# Side-chain replacements in a minibinder against a HEAT repeat protein

A tryptophan lies among the charged and aliphatic side chains of a largely helical site on the target, a HEAT repeat domain-containing protein from the Bacteroidota/Chlorobiota group. Its partner here is a minibinder of 76 residues. All structures and binding outcomes are computed predictions, and none is measured in an assay.

Target sequence: MTLDLIKYLKGGDLRSNAKAKELATLIETQYDFNALFHFLHSKDRLLIMRAADVLEKISRGHPNYLWPHQRDILHFLKTAKHKEFKWHLAQMVGRLPLTPIQRLEVSDVLTSWVTDSSESKIVRVNALQALYDINKQYHEREGEIQELIRNLKKEKIPSLISRIRKLTSS

Starting binder sequence: MSMSKEEYLEYLFNTARSIWKKDGSKAGKAAAKEILDRAADLAVDSPEGEKIFDRISDLKYIISQGYDPDDDDYLD

The two are predicted to dock like this:
Amino acid sequence: MTLDLIKYLKGGDLRSNAKAKELATLIETQYDFNALFHFLHSKDRLLIMRAADVLEKISRGHPNYLWPHQRDILHFLKTAKHKEFKWHLAQMVGRLPLTPIQRLEVSDVLTSWVTDSSESKIVRVNALQALYDINKQYHEREGEIQELIRNLKKEKIPSLISRIRKLTSS
Amino acid sequence: MSMSKEEYLEYLFNTARSIWKKDGSKAGKAAAKEILDRAADLAVDSPEGEKIFDRISDLKYIISQGYDPDDDDYLD
Repeated sequence: MTLDLIKYLKGGDLRSNAKAKELATLIETQYDFNALFHFLHSKDRLLIMRAADVLEKISRGHPNYLWPHQRDILHFLKTAKHKEFKWHLAQMVGRLPLTPIQRLEVSDVLTSWVTDSSESKIVRVNALQALYDINKQYHEREGEIQELIRNLKKEKIPSLISRIRKLTSS
Repeated sequence: MSMSKEEYLEYLFNTARSIWKKDGSKAGKAAAKEILDRAADLAVDSPEGEKIFDRISDLKYIISQGYDPDDDDYLD
């Protein structure tokens, strides 16, 4: 019995939001996850947004489902145009088994998002969180992260300050 | 019935935001997100809906994350 992913992602009725959460509970194998992941290659912004949301939810408990897609995720980081795709990518990228070179690449992209004052504040906040987590895990670039945080505080943007307080509070 | 599509989308957005601000319970957030989902479907079908789609996406994500309903900073 094949799961009809289009039905869940292309809401033509009032069930779209409930269906996304329901869909996350129905994905129980790598095979089903891969089928859902394929929708990120769509040109449909709403389809990408809904698929990425579900994939992000699933990968919280099953980060290994993302690992076969590592190359694609890194490519999406560099090419994503829409803010909702970017903010979901930021949530997932730290769940990958990144090599040292890949961590540099990822950190550079995330830094460019964090420091871009024209970027979505949600993207900036999620990128900061991801950047902080990756570099904390590997004990890398700590001085650069502290300098970044110091500069971000100067912008006096409530959402960034709130996230910085959470990150630096223990 | 004489609203433009843009006016109707703005109406749906403001309604969802009002529900969210008035009722932060699970039921209130679900109702707001359902309205935003309907608005997203309508917005994606037209060029004039693109800017409103950005705002719809922001609010839907904010509600889903449980962010403070009075914190407008996340809305561009």

Each design makes one or two replacements in the incumbent, the best binder so far, and is compared with it.

## D37W and Y61L

With D37W and Y61L, predicted binding goes down. In the incumbent, D37 on the binder's second helix rests against target N17 and forms a salt bridge with target R50. Y61, on the third helix, lies against target W87, Q91 and I122 and hydrogen-bonds to Q91 and N126. The variant cannot be placed reliably, so its contacts are unknown, and the loss cannot be assigned to either replacement.

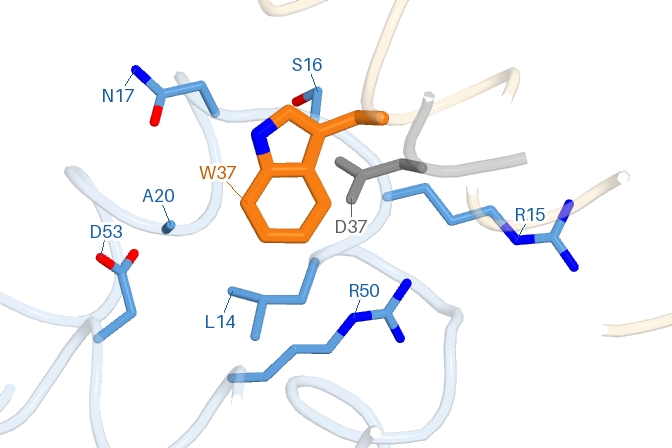
D37W near target N17 and R50, with the old side chain gray, the new one orange and target residues blue. The close-ups each come from a single predicted structure, whose polar contacts are dashed; the text follows the consensus of the predictions, so the two can differ.

## A40F and F53Q

The model estimates that A40F with F53Q leaves binding about the same. Binder F40 presses on target L46, which alanine only grazes, while Q53 gives up the phenylalanine's contacts with target R45, L46 and M49. A nonpolar gain may offset a nonpolar loss, although other contacts also rearrange. Neither replacement is kept.

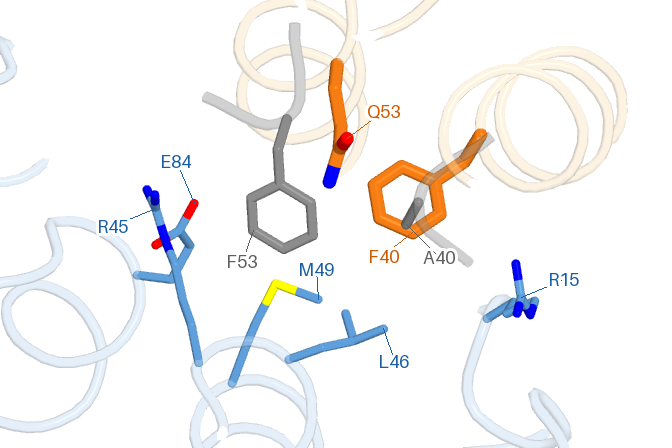
A40F and F53Q beside target R45, L46 and M49.

## Y61I

The Y61I variant shows poorer predicted binding and has no dependable placement on the target. Isoleucine is hydrophobic, but it lacks both the ring that meets target W87 and a hydroxyl for target Q91 and N126. Hydrophobicity alone therefore seems insufficient here.

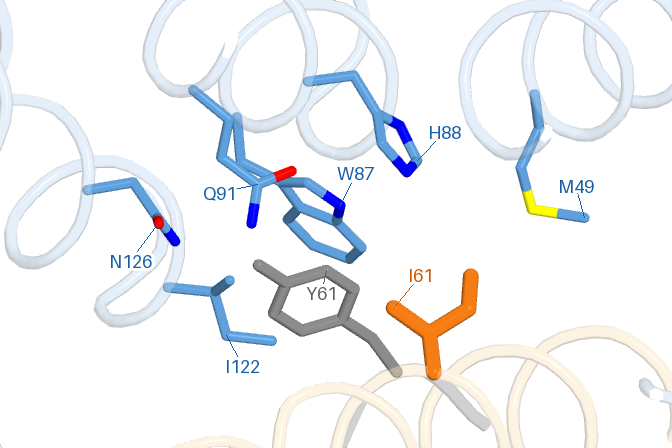
Y61I among target W87, Q91, I122 and N126.

## F53W and Y61I

When F53W accompanies Y61I, computed binding falls. The incumbent's aromatic contacts, around target L46 and W87 respectively, give way to an uncertain pose. A larger ring at binder position 53 evidently does not make up for the missing tyrosine.

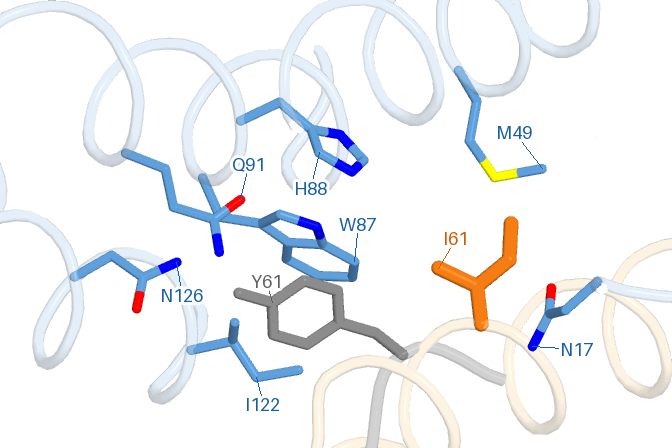
Y61I in the double variant, with target W87, Q91 and N126.

## D37T and S57L

By the model's estimate, D37T with S57L makes little difference to binding. Binder T37 meets target R15 and S16 instead of N17 and R50, and L57 settles against target M49, which serine only brushes. The binder shifts, and its F53 leaves target R45 and M49, so the new packing may merely substitute for the old. The incumbent stays.

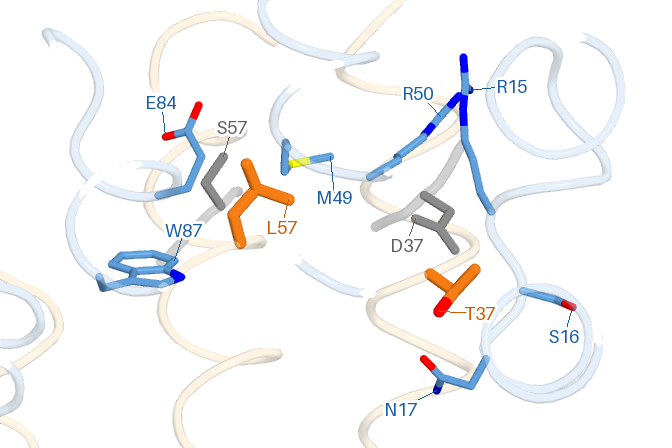
D37T and S57L with target R15, S16, M49 and R50.

## D37S

The D37S variant shows essentially unchanged predicted binding and is not kept. Serine forfeits the salt bridge to target R50 and makes only glancing contact with target L14. That bridge appears dispensable, perhaps because binder D41 pairs with the same arginine.

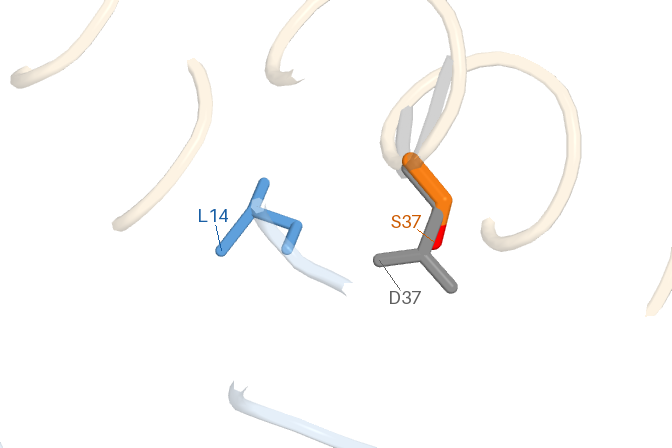
D37S near target L14, with the old binder laid onto the new pose.

## F53H

With F53H, modelled binding stays roughly put. The more polar histidine finds no lasting partner where phenylalanine covers target R45, L46 and M49. The pose shifts, and binder Q65 and Y67 gain hydrogen bonds to target Q91 and N126, which may compensate. The starting sequence remains the incumbent.

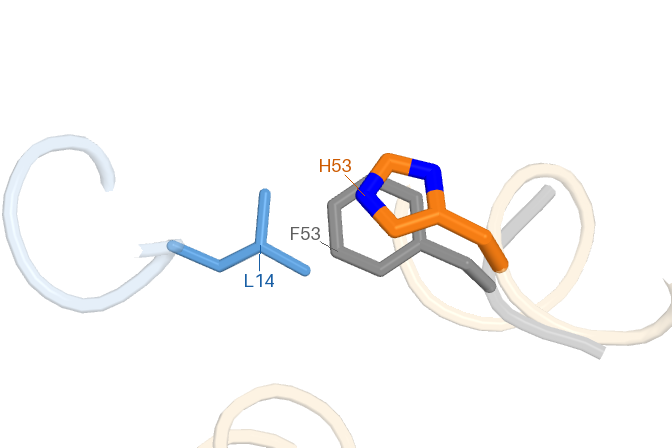
F53H, with target L14 drawn and the old binder superimposed on the new pose.

## S64D and D71Y

The model estimates that S64D with D71Y boosts binding. Neither original residue engages the target consistently. Binder D64 now forms a salt bridge with target K57, despite the like charge of target D53 nearby, while Y71, in a binder loop, skims target P158. Binder Q65 also gains a hydrogen bond to target Q91. This design alone cannot apportion the credit, and both replacements enter the incumbent.

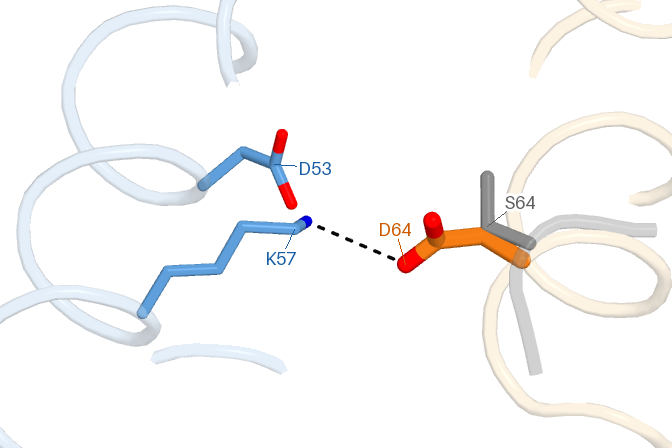
S64D beside target D53 and K57.

## D64S

The D64S variant shows weaker predicted binding. Restoring serine removes the salt bridge to target K57, and a backbone hydrogen bond between binder D73 and target K121 also disappears. Because binder Y71 remains, this reversion isolates a contribution from the aspartate, whose attraction to the lysine presumably outweighs repulsion from target D53. D64 is retained.

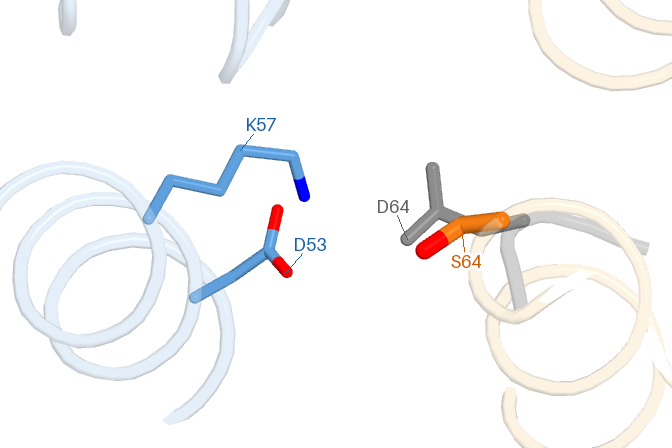
D64S beside target D53 and K57.

## D58R and Y61L

With D58R and Y61L, predicted binding drops steeply, and no trustworthy pose emerges. In the incumbent, D58 pairs with target K83 and lies against target W87 and I122. Arginine would bring a positive charge toward that lysine, while leucine cannot supply the ring or hydrogen bonds of binder Y61. Either change could contribute.

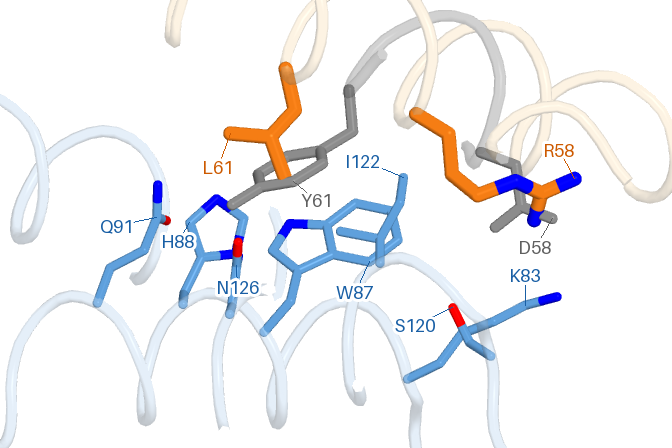
D58R and Y61L with target K83, W87, Q91 and I122.

## Y61V

The model estimates that Y61V greatly diminishes binding. The complex is again too uncertain to read, but valine is probably too short to span target W87, Q91 and I122, and its side chain cannot hydrogen-bond to N126. Every aliphatic residue tried here accompanies a loss, although these variants do not separate the value of the ring from that of the hydroxyl.

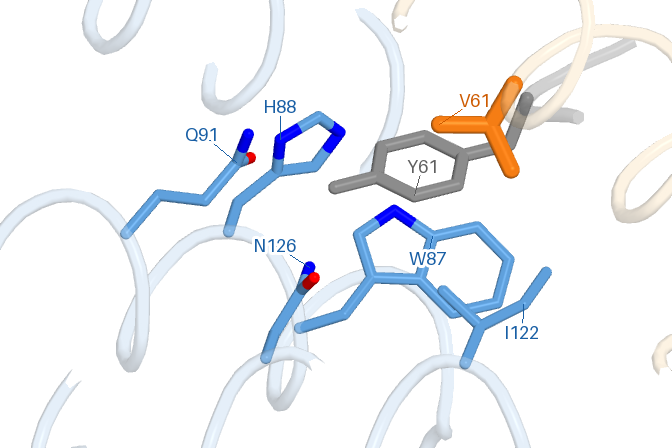
Y61V among target W87, Q91, I122 and N126.

## D58G and Q65L

The variant carrying D58G and Q65L shows far poorer predicted binding. Glycine loses the salt bridge to target K83 and most contact with target W87 and I122. Leucine loses the hydrogen bond to target Q91, scarcely reaching that residue or target R60. Glycine might also loosen the binder's third helix, but the effects of the two replacements cannot be separated.

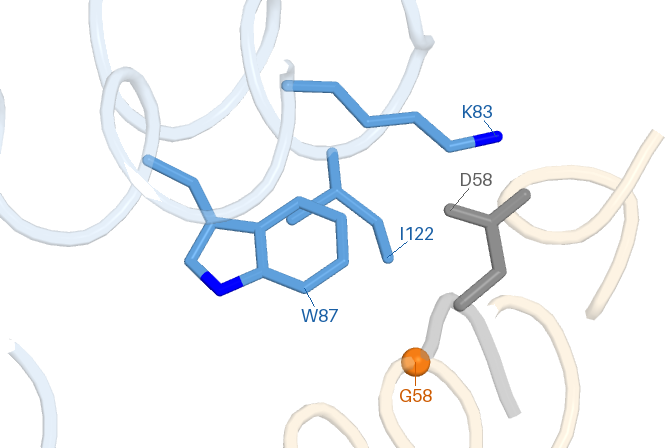
D58G facing target K83, W87 and I122.

## A40L

With A40L, computed binding rises sharply. Alanine hardly reaches target L46 and R50, whereas leucine nestles against target L46 and M49. Binder S57 gains contact with target M49 and a hydrogen bond to target E84, while binder F53 releases M49.

Leucine plausibly fills a nonpolar space that alanine leaves open. Phenylalanine also reaches target L46, and the absence of a gain in that earlier design could reflect its shape or the accompanying F53Q. L40 joins the incumbent.

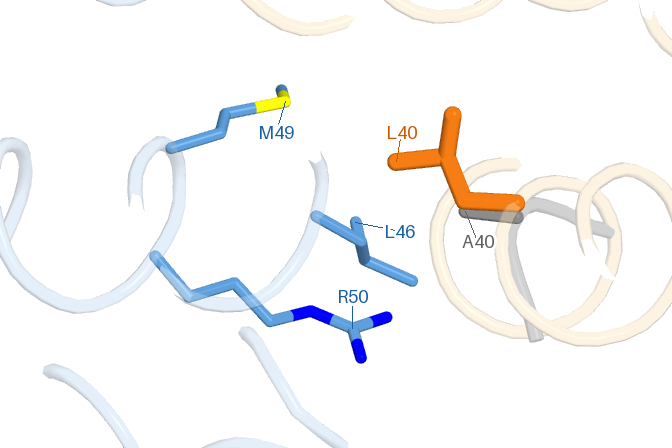
A40L with target L46, M49 and R50.

## Y71N

According to the model, Y71N does not appreciably change binding. The incumbent's tyrosine now leans on target S162, whereas asparagine makes only faint contact with target P158 and S159. The ring's packing thus seems to add little, though Y71 stays in the incumbent.

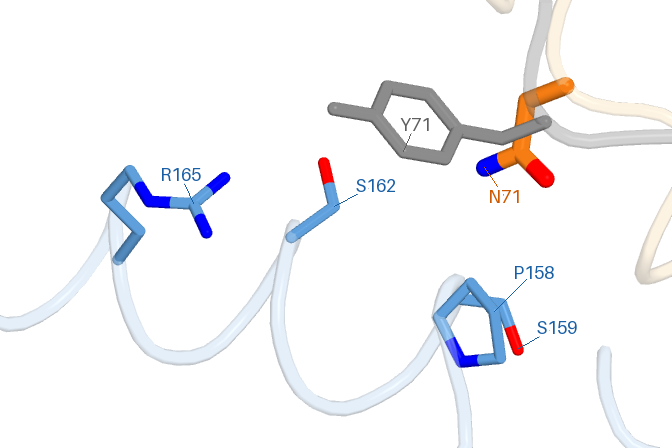
Y71N near target P158, S159 and S162.

## D58S and K60R

The variant with D58S and K60R shows better predicted binding. Serine surrenders the salt bridge to target K83 and only lightly touches target K83, W87 and I122. Binder K60 sits close to the like-charged target R50, whereas the new arginine loses that proximity and just reaches target D53.

Relief of repulsion may help, but the contacts do not clearly explain the gain, and neither replacement is tested alone. Both are carried forward. The result also cautions against blaming the earlier D58G and Q65L loss on the missing salt bridge alone.

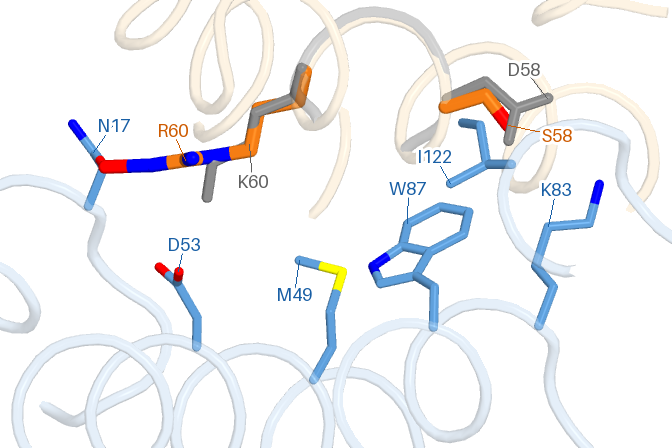
D58S and K60R with target D53, K83, W87 and I122.

## Y71L

With Y71L, predicted binding holds about level. Tyrosine lies across target P158, S159 and S162, while leucine keeps only P158. As with asparagine, reduced contact costs little, which suggests a tolerant loop position. The incumbent is unchanged.

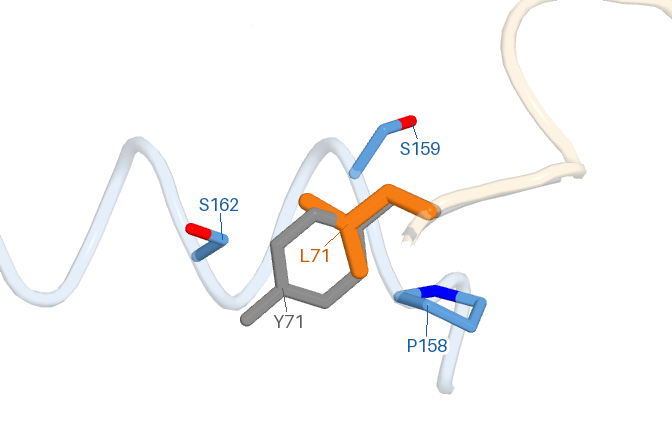
Y71L beside target P158, S159 and S162.

## The resulting binder

The best design overall carries A40L, D58S, K60R, S64D and D71Y, and is predicted to bind far better than the starting sequence.

Final binder sequence: MSMSKEEYLEYLFNTARSIWKKDGSKAGKAAAKEILDRALDLAVDSPEGEKIFDRISSLRYIIDQGYDPDYDDYLD

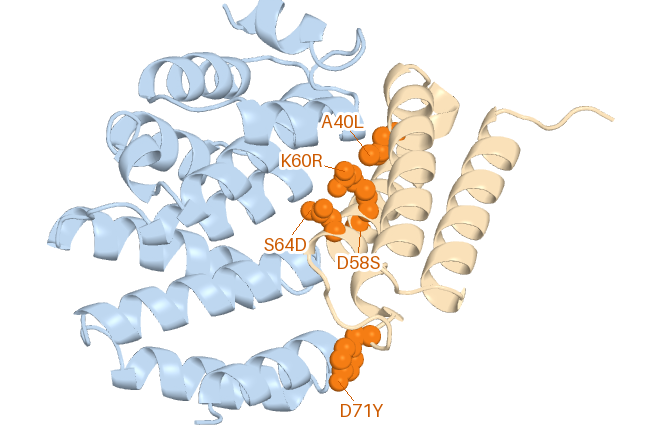
The whole final complex, with the target pale blue, the binder pale orange and side chains that differ from the start as orange spheres.

## What the target asks of a binder

The predictions favor a tyrosine at binder position 61, set against target W87 and I122 and hydrogen-bonded to target Q91 and N126. They also favor leucine at position 40, against target L46, and aspartate at position 64, opposite target K57. Serine at 58 and arginine at 60 are favored as a pair.

Around these positions, binder D41 and D54 pair with basic target residues, binder Q65 hydrogen-bonds to target R60 and Q91, and binder D73 and Y74 cover the region around target S159. None of these is varied alone, so their importance is inferred mainly from the modelled structure. Binder positions 37, 53 and 71 each accept a polar replacement with little predicted change.

The predictions argue most clearly against aliphatic residues at binder position 61, and they also disfavor combining glycine at 58 with leucine at 65.